The binder covers a patch of Herpetosiphon glutaredoxin made of a short proline-containing loop, an adjoining strand, and helical turns where hydrophobic side chains lie among acidic ones. The binder is a nanobody, and both chains are numbered sequentially, without an antibody numbering scheme. All structures and effects on binding described here come from computed models of the complex, not from measurements.

Target sequence: MDWQLYMRPGCHLCDEAEQWLEALAHEFQAQLVCINILDDITVYERYKYKIPVLQIAAQSWYYPFNETTIRNALNSIPNPNQGV

Starting nanobody: QVQLVESGGGLVQPGGSLRLSCAASGFIDDISLFAWFRQAPGKEREGVSWLSAKIGFTTYVDSVKDRFTISRHNANNTVYLQMNMLKPEDTAIYYCAAYLKENRGWTADSYAYWGQGTQVTVSS

Modelled complex:
């Protein structure tokens, strides 16, 4: 299951989040996908003041968030990577 | 294969201007992002400005915002960095870089192609 991180080049908060999210996604057997908001005007206008934004399935987290926040949310859900 | 060649560096007084050029050649259709990086003596290479090859959007680090402008001339595949109101802190080797589309971030380790660099020195 892919985790989506909305970010842009030159955003230091985004770069820091990407590093720990990559490791956390690997631990949960997921792939982190970085989405450059500069590639689409609608996406840019939606997120330009909110990045980094993490999306996993139907849930979104807007900054501020950290590894503890996301790990706790994922552990509160019955194994999010299992279908049955 | 992509080749990037920078030019336009030099010595300039504080408050002056320079325009850097980055001529891109080869198989450039897969490039999704152009960037300028700089490296001052004893420091890590840092990004300063970026241009989306898709729709032409640009972004800058705060320290150069409103002083530097990145642009692209599609007819000759050249990316420019117009640097105005130069400060001694802008002294560095400036590198042009190109990013292929991937699912990764945009720090220096992510770029597939680099130029050889051009020196900019701001000194009175």
């Amino acid at each position: 299951m892919d985790w989506q991180l909305y970010m842009r080049p030159g955003c230091h908060l985004c770069d820091e989040a990407e590093q720990w999210l990559e490791a956390l996604a690997h631990e949960f057997q997921a792939q982190l996908v970085c989405i450059n908001i500069l590639d689409d005007i609608t996406v840019y206008e939606r997120y330009k003041y909110k990045i980094p934004v993490l999306q996993i399935a139907a849930q979104s987290w807007y900054y501020p968030f950290n590894e503890t926040t996301i790990r706790n949310a994922l552990n509160s859900i019955p194994n999010p990577n299992q279908g049955v | 294969q992509v080749q990037l060649v920078e030019s336009g560096g030099g010595l300039v007084q504080p408050g002056g201007s320079l325009r850097l050029s980055c001529a891109a050649s080869g198989f450039i259709d897969d490039i999704s992002l152009f960037a300028w990086f700089r490296q001052a003596p004893g420091k890590e290479r840092e990004g300063v400005s970026w241009l989306s090859a898709k729709i032409g959007f640009t972004t800058y680090v705060d320290s150069v915002k409103d002083r530097f402008t990145i642009s692209r001339h599609n007819a000759n595949n050249t990316v420019y960095l117009q640097m105005n109101m130069l400060k001694p802190e802008d002294t560095a080797i400036y590198y042009c870089a190109a990013y292929l589309k991937e699912n990764r971030g945009w720090t220096a380790d992510s770029y597939a192609y680099w130029g050889q660099g051009t020196q900019v020195t701001v000194s009175s």

Two nanobody loops supply most of the starting interface. In CDR2, S52, I55, F57 and T59 gather around target L38, while W50 rests on target P9 and G10. In CDR3, W106 lies between the target's M7–P9 and C34–N36 segments, N103 meets target V33, and R104 forms a salt bridge with target E22. This nanobody is the first working design, and each mutant is made from and compared with the working design of the moment.

The mutant S52H+I55V is far less likely to bind, by the model. In the working design, S52 sits against target L38 and hydrogen-bonds to target D39, and I55 covers both of these along with target D40. The mutant cannot be placed reliably, so its contacts are unknown. Histidine may be too bulky for the serine's place, or valine too short to replace isoleucine.

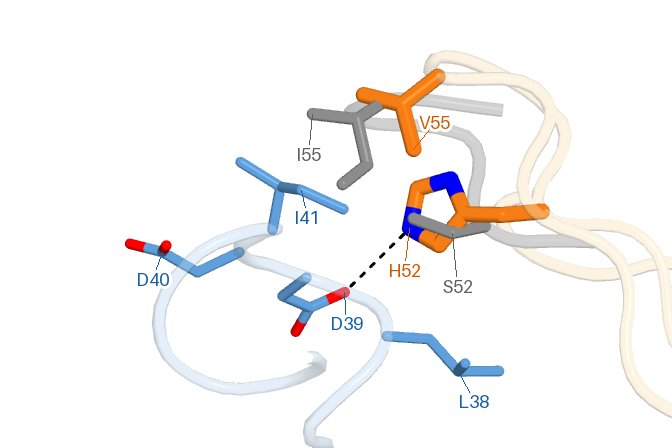
S52H+I55V beside target L38, D39, D40 and I41, with old side chains in gray, new ones in orange and target residues in blue. Dashes in these pictures mark polar contacts in a single prediction; some don't hold up in repeat predictions, and the text doesn't count them.

T58D+T59S leaves predicted binding about the same. Binder position 58 only grazes target L38 with either side chain. Serine at 59 keeps the hydrogen bond to target R8 and adds one to the backbone of target P9, but lacks threonine's methyl group and loses the packing on target L38. Nearby, L33 leaves target P9, I55 leaves target L38, and the bond from S52 to target D39 disappears. The changes appear to balance, and the working design stands.

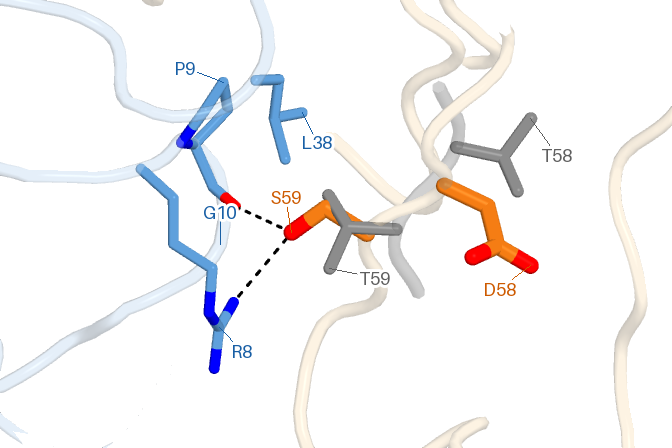
T58D+T59S with target R8, P9, G10 and L38.

With S52D+T59S comes a large predicted loss. No dependable pose shows what becomes of the hydrogen bonds to target D39 and R8. Because T59S is tolerated in the previous mutant, suspicion falls on S52D, which would put a negative charge beside both the acidic D39 and the hydrophobic L38 of the target.

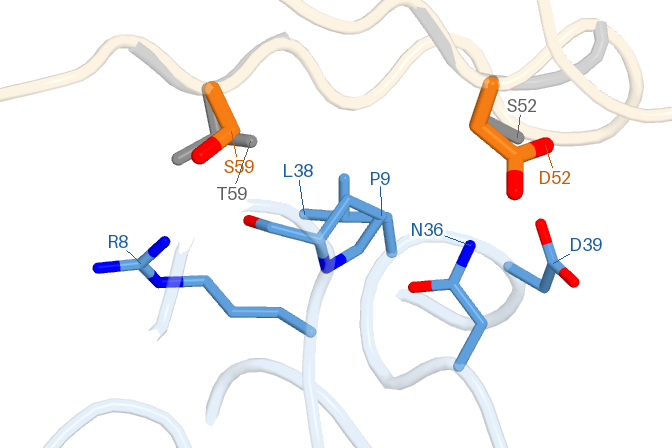
S52D+T59S laid onto the working design's pose, near target R8, P9, N36, L38 and D39.

F57D+N103D makes the nanobody much less likely to bind in the model. F57 normally lies on a hydrophobic cluster of target L38, I41 and Y44, and N103 on target V33. The mutant's position is uncertain, but either aspartate would face a nonpolar partner that offers little in return for stripping water from a charge.

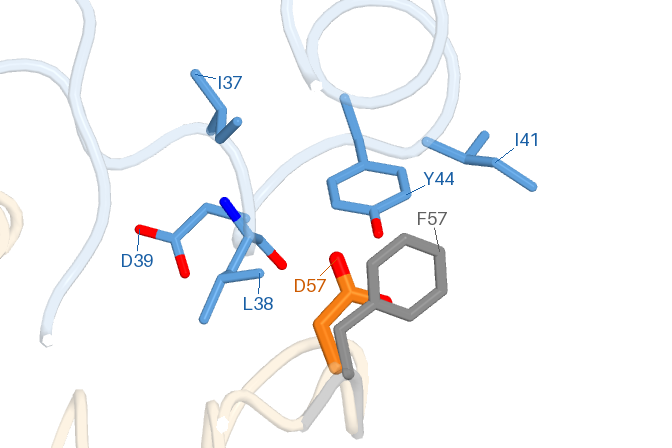
F57D overlaid on the working design's pose, with target I37, L38, D39, I41 and Y44.

S52L+F57L also gives a large predicted loss. Both original side chains touch target L38, and the model finds no convincing arrangement for their replacements. Hydrophobicity alone is evidently not enough here. Leucine may crowd position 52, or its branched end may fit the target cluster less well than the flat ring at 57.

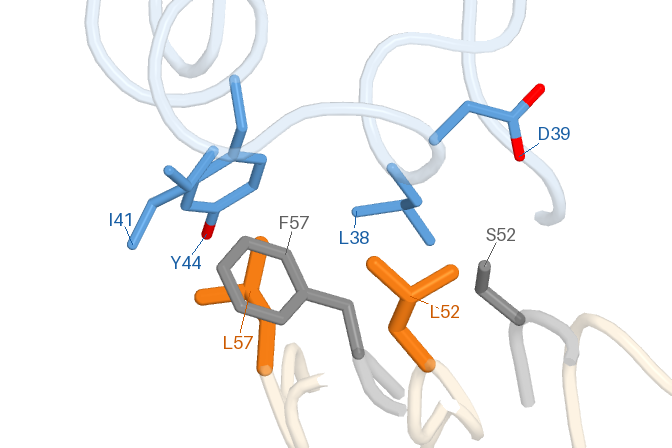
S52L+F57L next to target L38, D39, I41 and Y44.

I55L+W106F is a predicted gain and becomes the working design. Leucine moves the contacts of binder position 55 along the target, from L38, D39 and D40 to D39, D40 and I41. In CDR3, the smaller ring of F106 keeps target M7, R8, P9 and N36 while giving up target C34 and I35. Either mutation could be the better fit. The hydrogen bond from S52 to target D39 and the salt bridge from R104 to target E22 both vanish, which suggests that neither is essential.

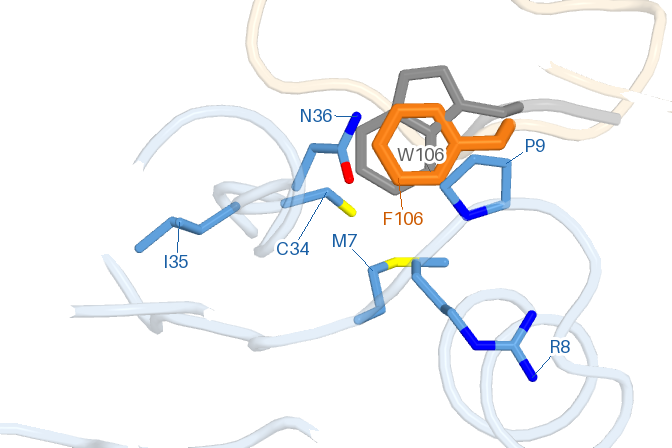
W106F among target M7, R8, P9, C34, I35 and N36.

Adding I28T+S52A makes binding more likely, by the model, and both mutations are carried forward. Position 28, in CDR1, has no lasting contact with the target before or after. Alanine at 52 rests on target L38 as serine did. Since the serine had already lost its hydrogen bond to the target, removing its hydroxyl plausibly leaves a better match for a nonpolar neighbor, although an indirect contribution from I28T cannot be excluded.

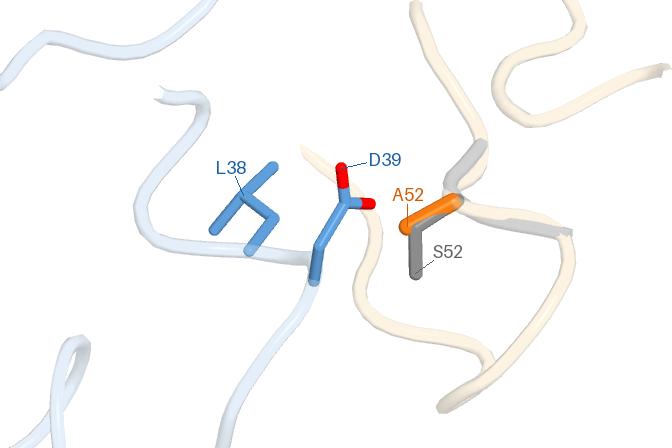
S52A beside target L38 and D39.

For W50Q+F57Y, the predicted loss is large. The working design lays W50 across target P9 and G10, and F57 on the cluster around target L38, whereas the mutant has no trustworthy pose. Glutamine removes a broad aromatic face of the kind that suits proline, and tyrosine brings a hydroxyl to a hydrophobic site. Either could be responsible.

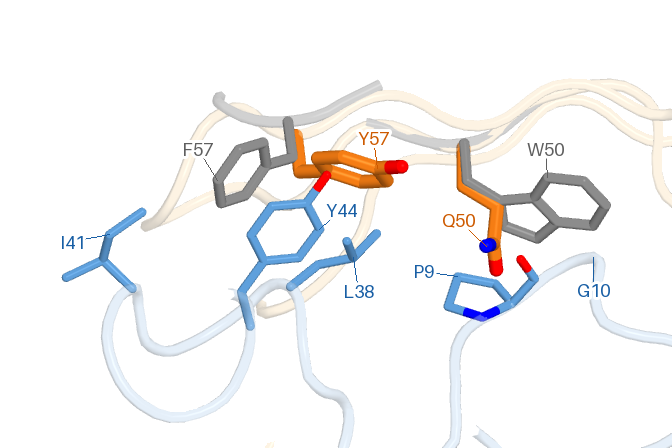
W50Q+F57Y placed on the working design's pose, with target P9, G10, L38, I41 and Y44.

The model rates F57M+R104P as less likely to bind. Methionine keeps target L38 and Y44 but loses target I41, and position 104 makes only glancing contacts as arginine or proline. Its neighbors in CDR3 change more: N103 loses its packing on target V33 and the backbone-to-backbone hydrogen bond it now makes with target C34, and F106 comes away from target R8. Proline restricts backbone geometry and may be distorting the loop, though this mutant alone cannot separate the two mutations.

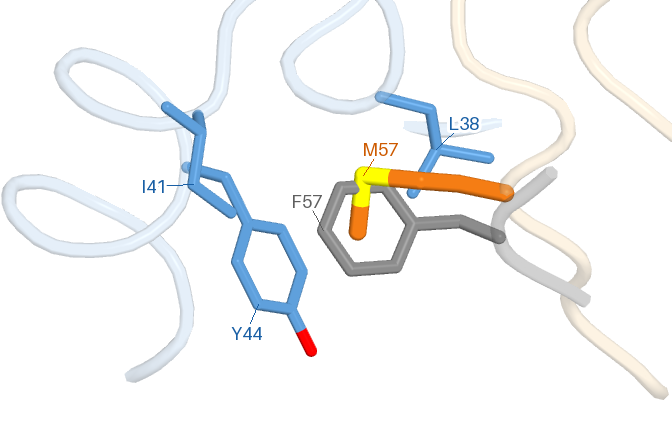
F57M with target L38, I41 and Y44.

G105S+F106L produces a large predicted loss. G105 only brushes the target, whereas S105 hydrogen-bonds to target E18, as does the backbone of L106. The leucine, however, loses target R8. The backbone bond to target C34 passes from N103 to R104, which also meets target Q31, while N103 leaves target V33 and A52 leaves target L38. CDR3 seems to have slipped along the target strand, at a cost that the new hydrogen bonds do not repay.

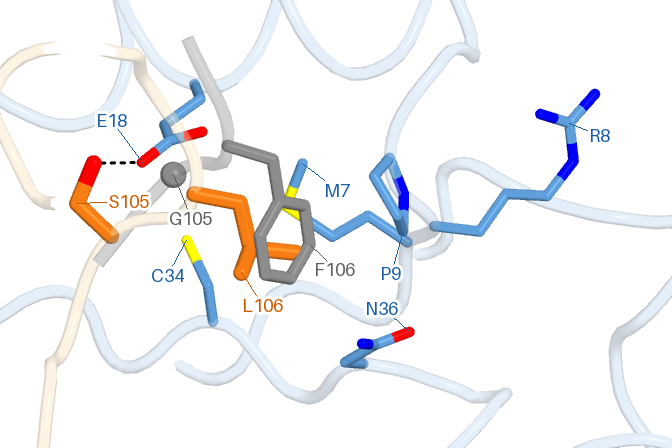
G105S+F106L among target M7, R8, P9, E18, C34 and N36.

A nanobody carrying S32Y+R104V is modelled as far less likely to bind. S32, in CDR1, lies only lightly against target D39, and R104 likewise against target C34. These faint contacts do not explain the result, and the mutant yields no reliable complex to inspect.

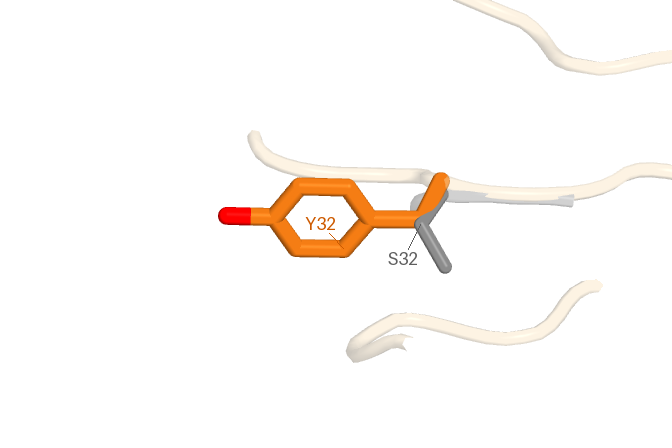
S32Y laid onto the working design's pose, with no target residue near enough to draw.

K54R+G105H brings another large predicted loss. K54 just reaches target D39, and G105 skims target M7, E18 and C34; where their replacements sit is unresolved. Lysine to arginine preserves the charge, so the likelier cause is histidine, which adds a ring close to the target and takes away glycine's backbone freedom.

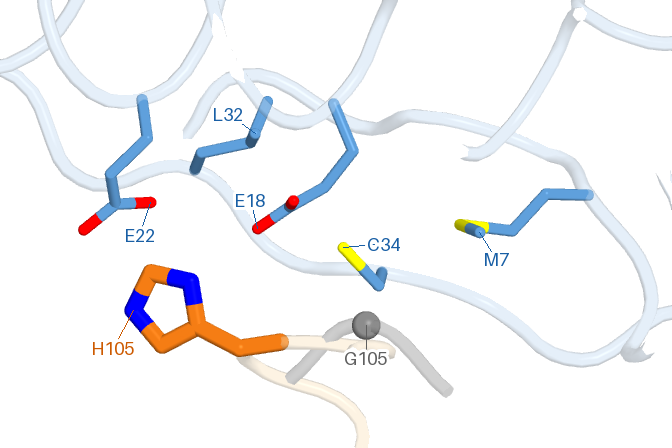
G105H overlaid on the working design's pose, near target M7, E18, E22, L32 and C34.

F57M+T107H gives a predicted gain and is adopted as the working design. M57 again lies on target L38 and Y44 without target I41, and T59 gains packing on target L38. In CDR3, threonine's contact with target D15 gives way to a slight touch of histidine on target Q19. Flexible methionine may let CDR2 settle around the target leucine, but the credit cannot be assigned to one mutation. Its presence in this mutant does point to R104P as the source of the earlier predicted loss.

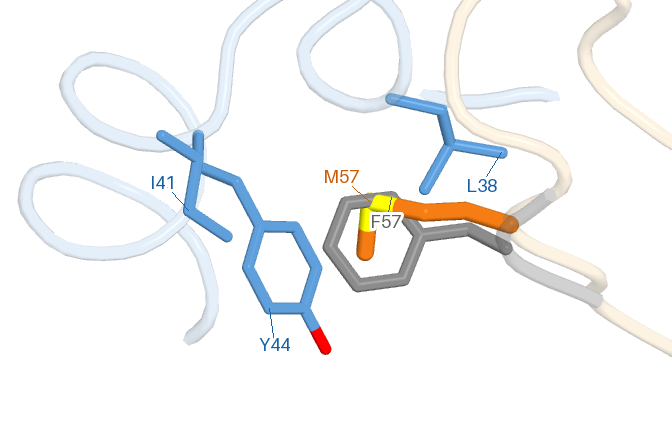
F57M against target L38, I41 and Y44.

G105F+F106L is much less likely to bind, according to the model. F105 finds new packing on target E18, E22 and L32, and H107 also meets target E18. L106 gains target C34 and a backbone hydrogen bond to target E18, but abandons target R8 and P9. As in G105S+F106L, N103 loses target V33 and R104 takes over the backbone bond to target C34. Added contacts apparently do not make up for a displaced loop, whether the cause is the missing glycine, the missing ring at 106, or both.

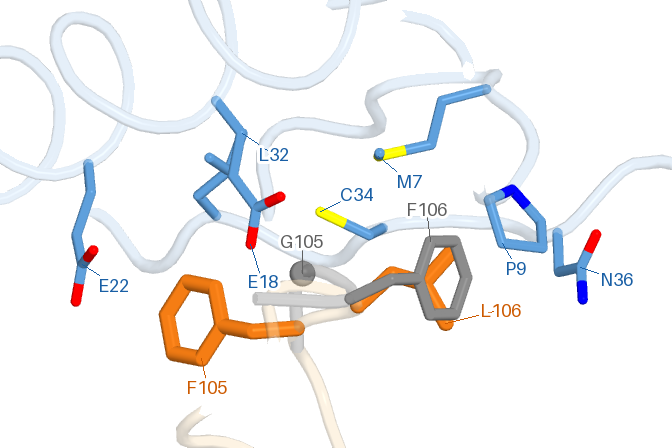
G105F+F106L with target M7, P9, E18, E22, L32, C34 and N36.

The result for L55N+T59L is a large predicted loss. Asparagine trades leucine's packing on target D39, D40 and I41 for a hydrogen bond to the backbone of target L38. Leucine at 59 touches target R8 and L38, but loses target P9 and has no hydroxyl to bond with the arginine. M57 gains target I41, while N103 loses its backbone bond to target C34. The pattern suggests that position 55 is better nonpolar and position 59 better small and polar, though the effects are not separated.

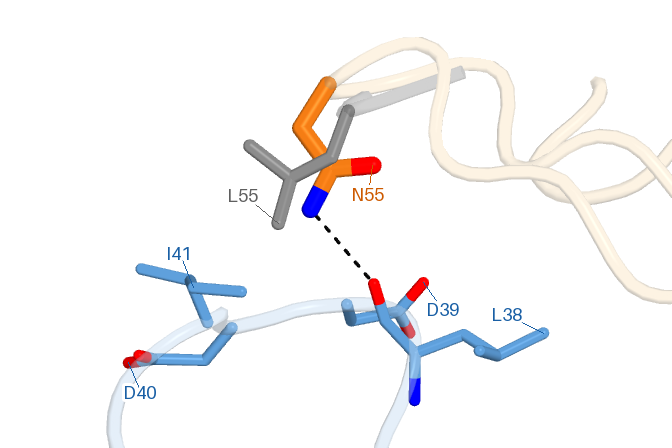
L55N beside target L38, D39, D40 and I41.

I31V+H107G makes no appreciable difference to predicted binding, and the working design is retained. Position 31, in CDR1, has no consistent target contact in either form, and glycine at 107 removes only the light touch on target Q19. The histidine side chain therefore seems to contribute little.

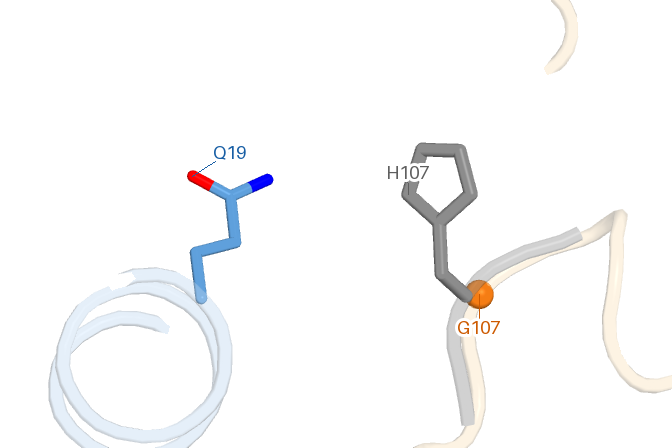
H107G and target Q19.

N103I+R104F leaves the nanobody far less likely to bind, by the model. Isoleucine at 103 keeps neither the packing on target V33 nor the backbone bond to target C34. Position 104, formerly peripheral, now puts a ring on the target's M7–P9 and C34–N36 segments, and F106 loses target R8. The new phenylalanine probably competes with F106 for the same site and pulls the loop out of alignment.

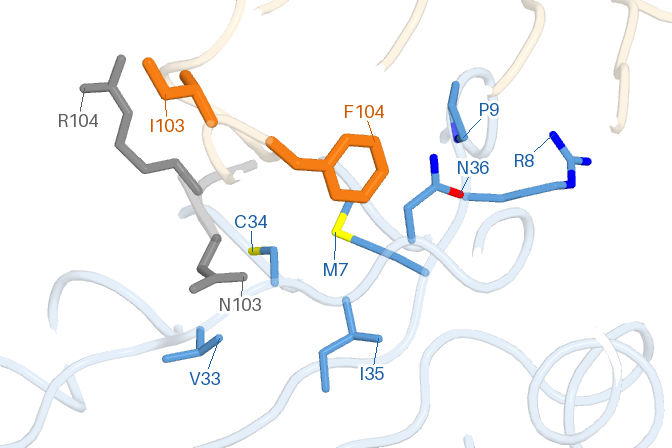
N103I+R104F with target M7, R8, P9, V33, C34, I35 and N36.

The best design overall is I28T+S52A+I55L+F57M+W106F+T107H. The model finds it far more likely to bind than the starting nanobody, with moderate confidence in the predicted interface.

Final nanobody: QVQLVESGGGLVQPGGSLRLSCAASGFTDDISLFAWFRQAPGKEREGVSWLAAKLGMTTYVDSVKDRFTISRHNANNTVYLQMNMLKPEDTAIYYCAAYLKENRGFHADSYAYWGQGTQVTVSS

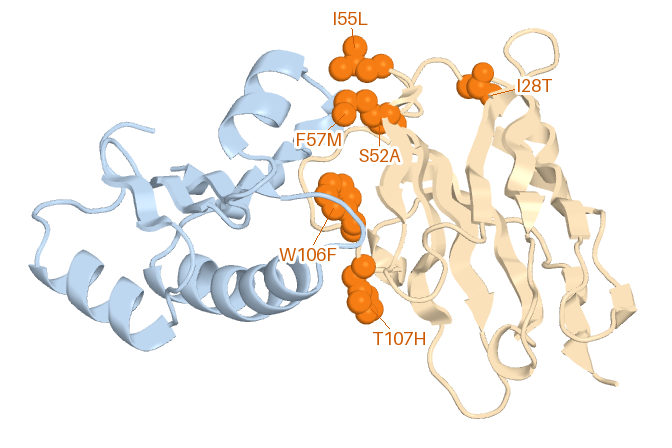
The whole final complex, with the target in pale blue, the nanobody in pale orange and side chains that differ from the start as orange spheres.

The predictions favor a binder that fits closely around target L38 and P9. In CDR2, that means a small residue such as alanine at 52 against target L38, leucine at 55 across target D39 to I41, and methionine or phenylalanine at 57 on target L38 and Y44. Binder W50 and L33 cover target P9, and a small hydroxyl-bearing side chain at 59 hydrogen-bonds to target R8. Bulk or charge at 52 and polar replacements at 50, 55 and 57 are best avoided, with the caution that each is seen only alongside a second mutation.

In CDR3, the predictions favor N103 lying on target V33 with its backbone bonded to target C34, glycine at 105, and an aromatic ring at 106 against target M7, R8, P9 and N36. Position 107 is tolerant, whereas proline, valine and phenylalanine at 104 all accompany predicted losses. Extra contacts with target E18 and E22 are not expected to help if they come at the price of shifting this loop along the target strand.